# Substitutions in a minibinder against lachrymatory factor synthase

The target is lachrymatory factor synthase from Aristolochia.

Target sequence: MEEGAQSRAVKWEGKAINHLRAASADKVWSLLEDFVSAQKWILNVETCYLVEGERNRVGCVRYCAGSLDPSVTAWAKEKLTAIDPGQRTLTYAIVDNNAGFGDYAATLKVLSDVEEGCAIEWSFVCDPVGAFSEDHFKSYFDLLAKTMAQRMEAELQATD

Starting binder: MEMDIAEIYEMLELFIDLVKLRDENPGKPVFVTLRINGEEKTYDIRSMSPSEILDLAREYIKSR

All structures and binding outcomes here are predictions from computed models, with nothing measured.

## The middle of the first helix and the binder's N-terminus

Trial 1 builds I8T+L12F from the starting design, our template (the best design so far, against which each trial is compared). The variant is predicted to be a far weaker binder. In the template's first helix, Ile8 rests against the target's Leu68 and Val72, and Leu12 against its Leu68 and Phe132. The variant cannot be placed reliably on the target, so its contacts are unknown. A smaller, polar threonine and a bulkier phenylalanine could each upset this hydrophobic fit, and this trial cannot separate them.

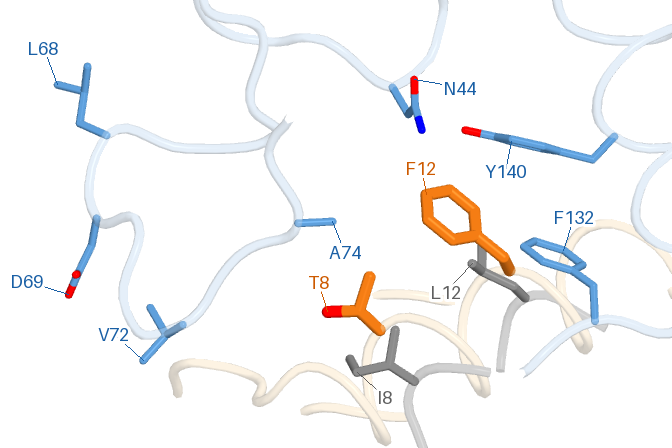
I8T+L12F near the target's Leu68, Val72 and Phe132, with old side chains gray, new ones orange and target residues blue. The close-ups each come from a single predicted structure, whose polar contacts are dashed; the text goes by what most predictions agree on, which may be fewer bonds.

Trial 2 edits the template by D17Y, and the binder is expected to bind much less strongly. Asp17 hydrogen-bonds to the target's His136, whereas the tyrosine version has no dependable bound structure. A short carboxylate is a good partner for a histidine ring, and tyrosine, neutral and much longer, probably cannot stand in for it.

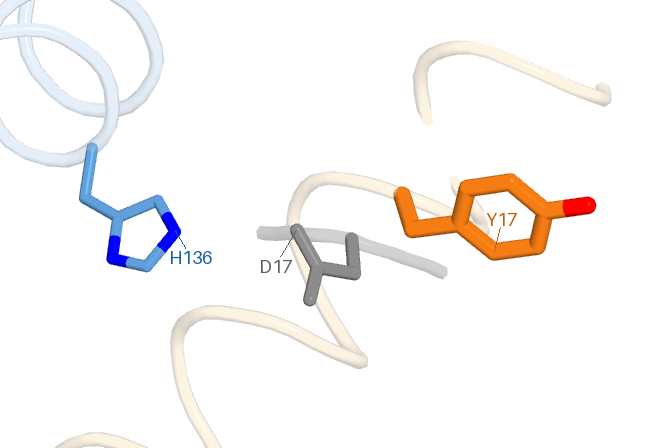
D17Y beside the target's His136.

Trial 3 engineers in L12F alone, and the target is predicted to find this a looser partner. Leu12's fit against the target's Leu68 and Phe132 again gives way to an uncertain placement. Phenylalanine is still hydrophobic, so its size or rigid shape is the likely problem. The drop is smaller than in trial 1, suggesting that I8T does additional harm there.

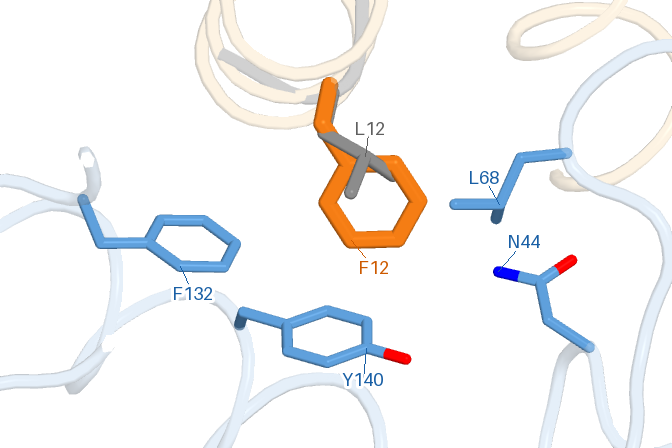
L12F among the target's Asn44, Leu68, Phe132 and Tyr140.

Trial 4 is E13D, after which the modelled interface is plausibly less stable. The binder's Glu13 lies along the target's Phe132 and His136 and hydrogen-bonds to the backbone of Ser133. Asp13 touches and hydrogen-bonds to His136, but loses the other partners. The charge is the same, so the missing methylene seems to matter: aspartate apparently cannot reach as far.

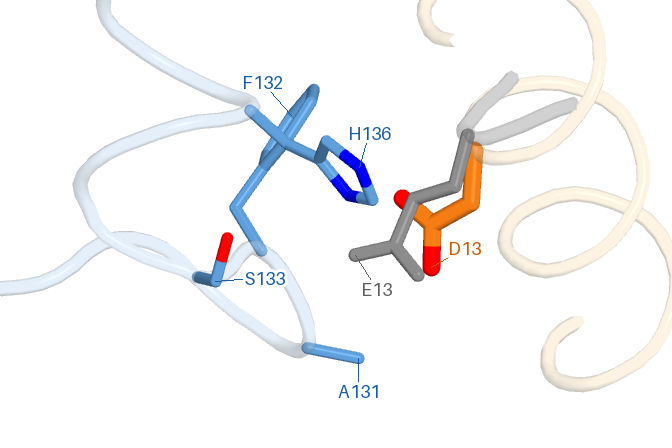
E13D near the target's Phe132, Ser133 and His136.

With E2Q+D23L in trial 5, the binder is predicted to hold the target less firmly. Gln2, in the N-terminal loop, touches the target's Ser71 just as Glu2 does. Farther along the first helix, Asp23 grazes the target's Lys146, while Leu23 finds no lasting partner. Losing an attraction to that lysine could be the cost, but neither substitution is tested alone.

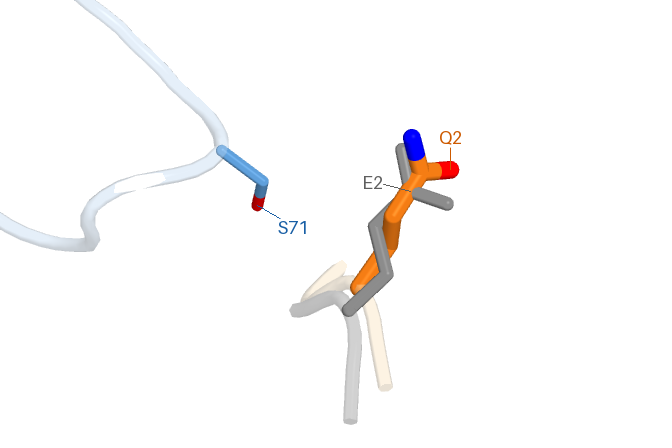
E2Q, from the E2Q+D23L pair, beside the target's Ser71.

Trial 6 builds E13R from the template and gives a weaker binder by prediction. Glu13's contacts with the target's Phe132, Ser133 and His136 are replaced by a docking too uncertain to read. Arginine has plenty of reach, but it donates hydrogen bonds where glutamate accepts them. Taken with E13D, this suggests the site wants both glutamate's length and its acidic tip.

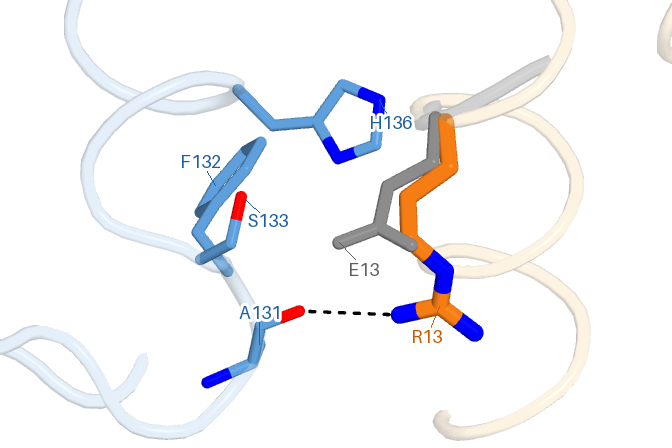
E13R near the target's Phe132, Ser133 and His136.

Trial 7 introduces D17S, and the computed binding is much weaker. The template has Asp17's hydrogen bond to the target's His136, while the variant settles into no trustworthy arrangement. Since small serine and large tyrosine both fare badly, bulk alone is a poor explanation. The missing carboxylate is the likelier common cause.

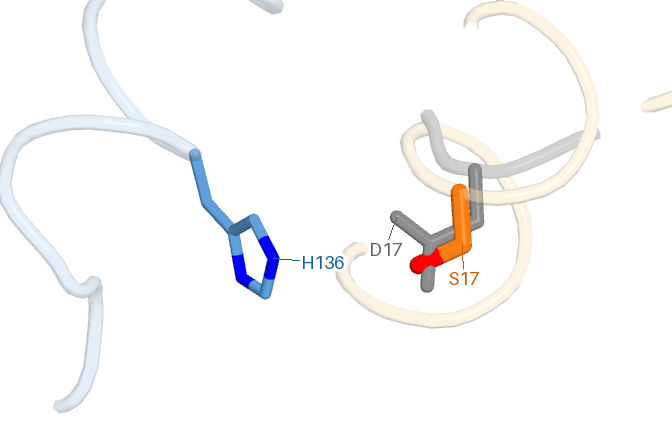
D17S beside the target's His136.

## Positions along the early turns of the first helix

Trial 8 engineers in E10K, and the target is predicted to find this a tighter partner. Neither Glu10 nor Lys10 keeps up any contact with the target, so the contacts do not explain the gain. The binder is rich in acidic residues, and a lysine might ease repulsion within the helix or across the interface, but that is a guess. E10K joins the template.

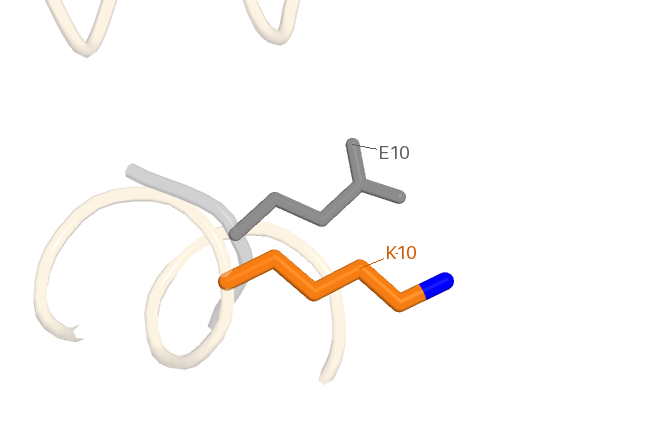
E10K, with no target residue near enough to be drawn.

Trial 9 is Y9R, and the resulting interface is plausibly far less stable in the model. The template's Tyr9 leans on the target's Ala99 and Phe132 and hydrogen-bonds to the backbone of Ala99. Arg9 touches only Ala131. The binder's Ile5 also loses the target's Ala74 and Ala99, and Glu13 loses Phe132, although Ile16 picks up Phe132 and Val19 picks up Leu143. A flexible, charged chain seems a poor replacement for a ring that fills this space and positions a hydroxyl.

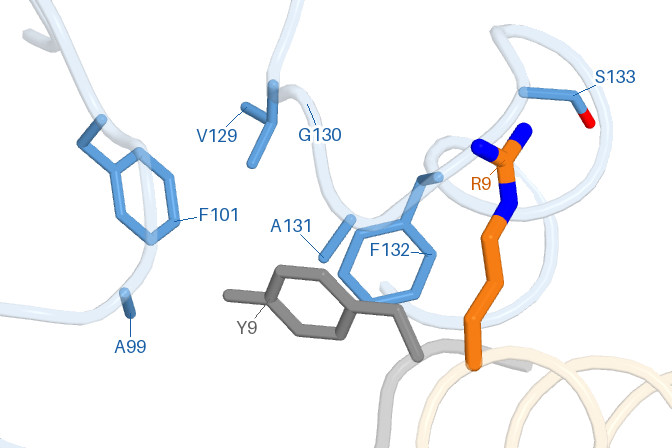
Y9R near the target's Ala99, Ala131 and Phe132.

With A6L+Y9L in trial 10, the binder is expected to hold the target much less firmly. Ala6 only brushes the target's Ala131, and Leu6 has no consistent contact. Leu9, like Arg9, reaches only Ala131 and gives up the hydrogen bond to Ala99. The same losses at the binder's Ile5 and Glu13 recur. That resemblance points toward the missing tyrosine, though A6L may contribute.

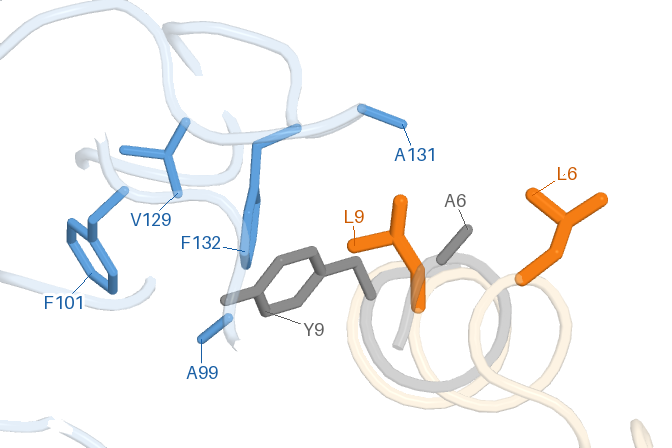
A6L+Y9L near the target's Ala99, Ala131 and Phe132.

Trial 11 builds A6S from the template, and it is predicted to be neither appreciably stronger nor weaker. Ser6 skims the target's Ala131 as lightly as Ala6 does. This position sits at the edge of the interface, where a small hydroxyl apparently has little to gain or disturb. The template keeps alanine.

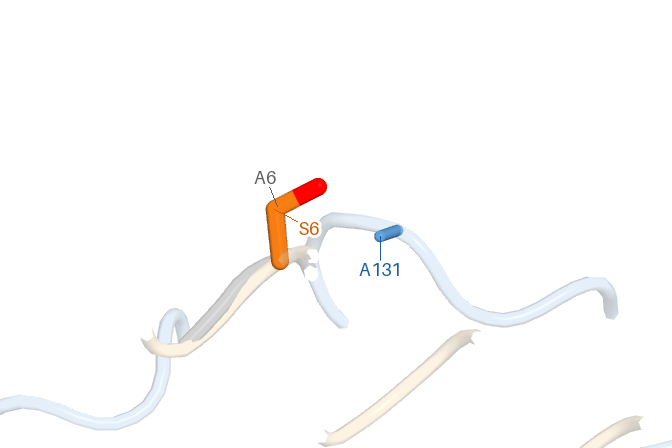
A6S beside the target's Ala131.

Trial 12 edits the template by I5W, and the binder is expected to bind more strongly. Ile5 meets the target's Val72, Ala74 and Ala99, and Trp5 keeps these while extending to Asn98. The broad indole probably covers this patch of mostly small side chains more completely. Elsewhere, the binder's Tyr9 gains the target's Gly130, Phe15 gains Leu43 and Ile16 gains Ser139. Tyr9 stops packing against Ala99 but keeps its hydrogen bond, and Leu12 loses Tyr140. I5W is carried forward alongside E10K.

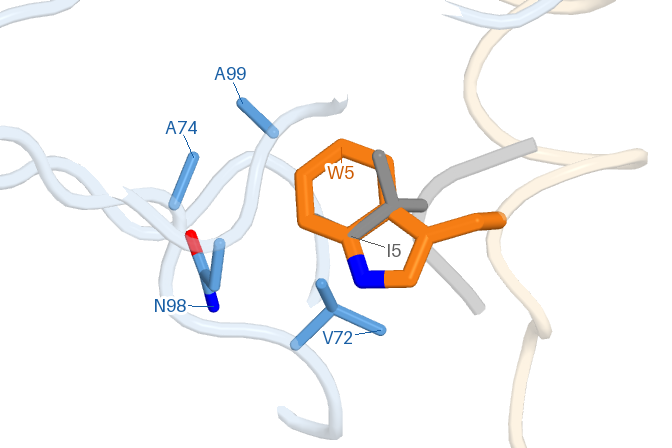
I5W against the target's Val72, Ala74, Asn98 and Ala99.

Trial 13 engineers in Y9I, and the target should, by prediction, find this a looser partner. Tyr9 now spans the target's Gly130, Ala131 and Phe132. Ile9 retains Ala131 and Phe132 but cannot make the hydrogen bond to Ala99. The binder's Ile8 loses the target's Leu68 and Phe15 loses Leu43, while Leu12 regains Tyr140. Every replacement at position 9 lacks both the ring and that hydrogen bond, so hydrophobicity alone appears insufficient.

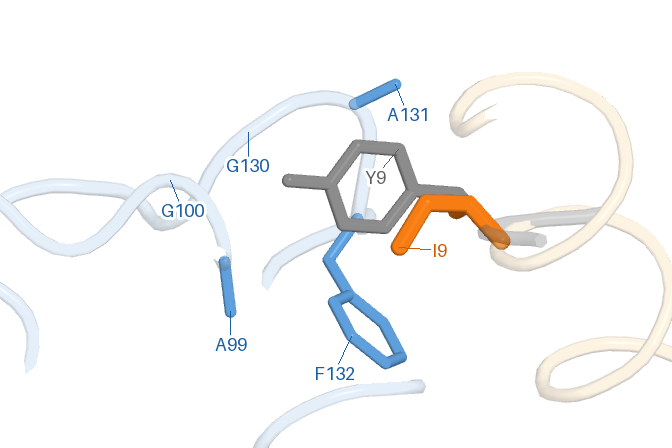
Y9I near the target's Ala99, Gly130, Ala131 and Phe132.

Trial 14 is W5M, which plausibly leaves the computed interface less stable. Met5 still reaches the target's Val72 and Ala99, but not Ala74 or Asn98. The contacts that Tyr9, Phe15 and Ile16 gained with I5W disappear, and Leu12 returns to the target's Tyr140. With both isoleucine and methionine trailing tryptophan, a wide, flat side chain looks like the better match.

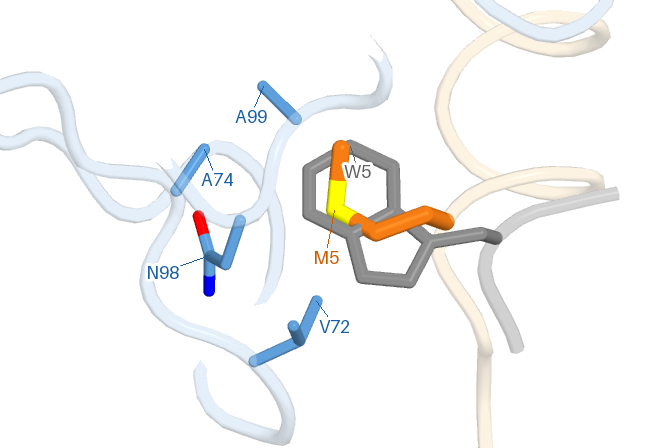
W5M against the target's Val72, Ala74, Asn98 and Ala99.

## Contacts around the target's Leu68 and its helix

With M11I in trial 15, the binder is predicted to hold the target far less firmly. Met11 lies against the target's Leu68, and Ile11 makes no sustained contact. The binder's Ile8 also loses Leu68, Glu2 leaves Ser71, and Met3 loses its backbone hydrogen bond to Ser71, although Leu12 gains Tyr140. Methionine's long, unbranched chain probably reaches where isoleucine cannot, and that contact may help keep the N-terminus seated.

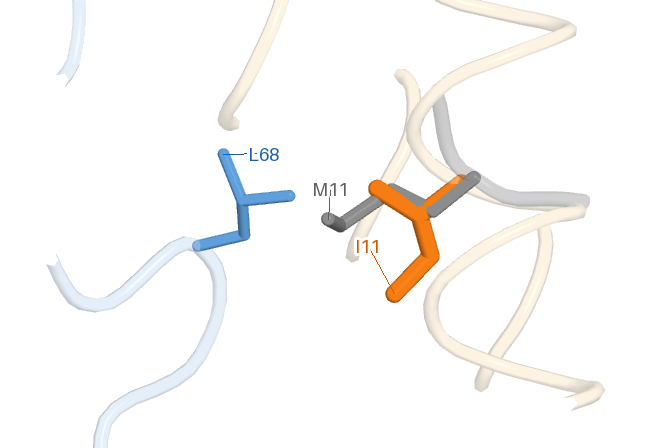
M11I beside the target's Leu68.

Trial 16 builds I16F from the template, and the prediction is a far weaker binder. Ile16 nestles against His136, Ser139 and Tyr140 on a target helix. With Phe16, the model finds no convincing way to dock the binder. A phenyl ring may simply be too big where the two helices meet.

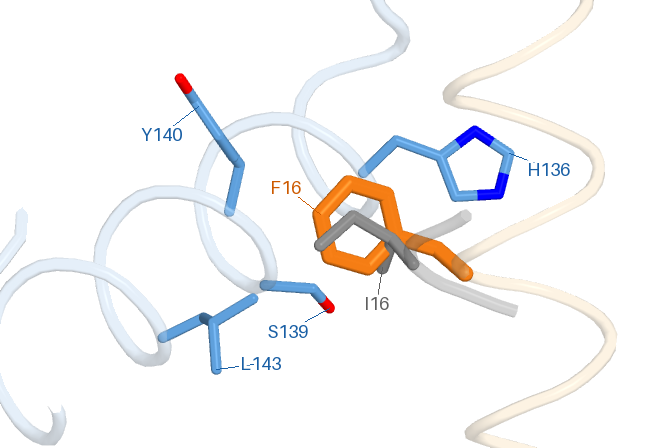
I16F near the target's His136, Ser139, Tyr140 and Leu143.

Trial 17 edits the template by E2N+I16V, and the binder is expected to bind more strongly. Asn2 keeps Glu2's contact with the target's Ser71, and Val16 keeps Ile16's contacts with His136, Ser139 and Tyr140. The binder's Leu12 regains Tyr140, but it also does so in variants predicted to be weaker, so that explains little. Valine may let the helices sit more comfortably, or removing a charge at position 2 may help, and neither can be credited alone. Both substitutions are kept.

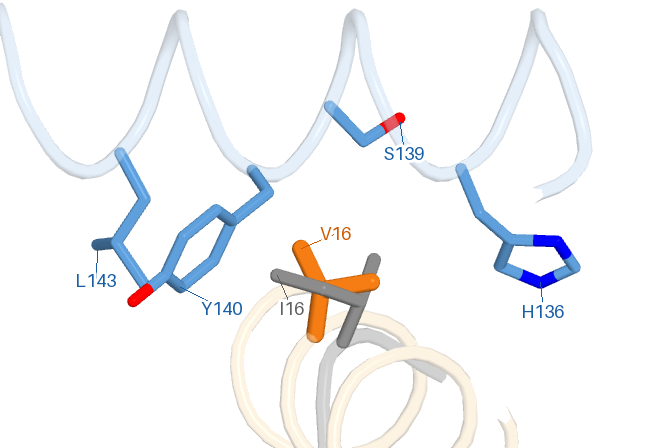
I16V, from the E2N+I16V pair, near the target's His136, Ser139, Tyr140 and Leu143.

## What the target wants from a binder

The best design overall carries E2N+I5W+E10K+I16V. Its interface is modelled with confidence, and it is predicted to bind far more strongly than the starting design.

Final binder: MNMDWAEIYKMLELFVDLVKLRDENPGKPVFVTLRINGEEKTYDIRSMSPSEILDLAREYIKSR

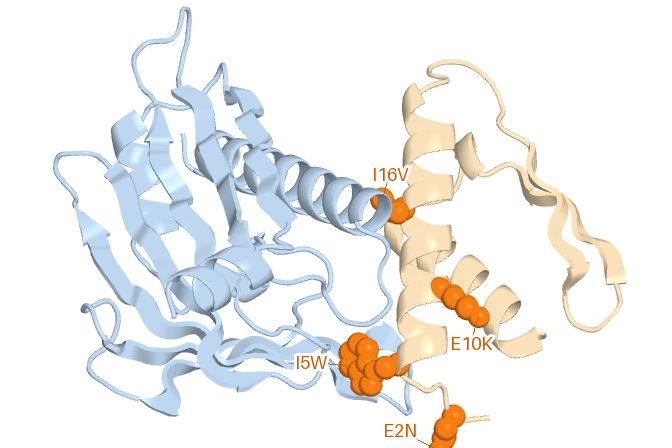
The whole final complex, with the target pale blue, the binder pale orange and the side chains that differ from the start as orange spheres.

The predictions favor a helix with large aromatics near its start. Trp5 covers the target's Val72, Ala74, Asn98 and Ala99, and in the final model also hydrogen-bonds to the backbone of Asn98. Tyr9 combines a ring against the target's Gly130 to Phe132 with a hydrogen bond to the Ala99 backbone.

In the middle, they favor aliphatic side chains of the appropriate shape: Met11 and Leu12 against the target's Leu68, probably Ile8 too, and a compact valine or isoleucine at position 16. Beside these they favor acids, with Glu13 reaching the target's Ser133 backbone and Asp17 pairing with His136. Position 6 accepts alanine or serine, and lysine is preferred to glutamate at position 10 without any direct contact.

Other contacts in the final model are never tested individually. The binder's Met3 meets the target's Asp69 and Ser71, Phe15 and Val19 meet Leu143, and Lys20 hydrogen-bonds to Ser139. Salt bridges link the binder's Asp23 to the target's Lys146, and its Arg58 and Lys62, on the second helix, to Asp69.

The predictions argue against phenylalanine at positions 12 or 16, isoleucine at 11, and trading the aromatics at 5 and 9 for slimmer side chains. They likewise disfavor shortening Glu13, reversing its charge, or removing the carboxylate of Asp17.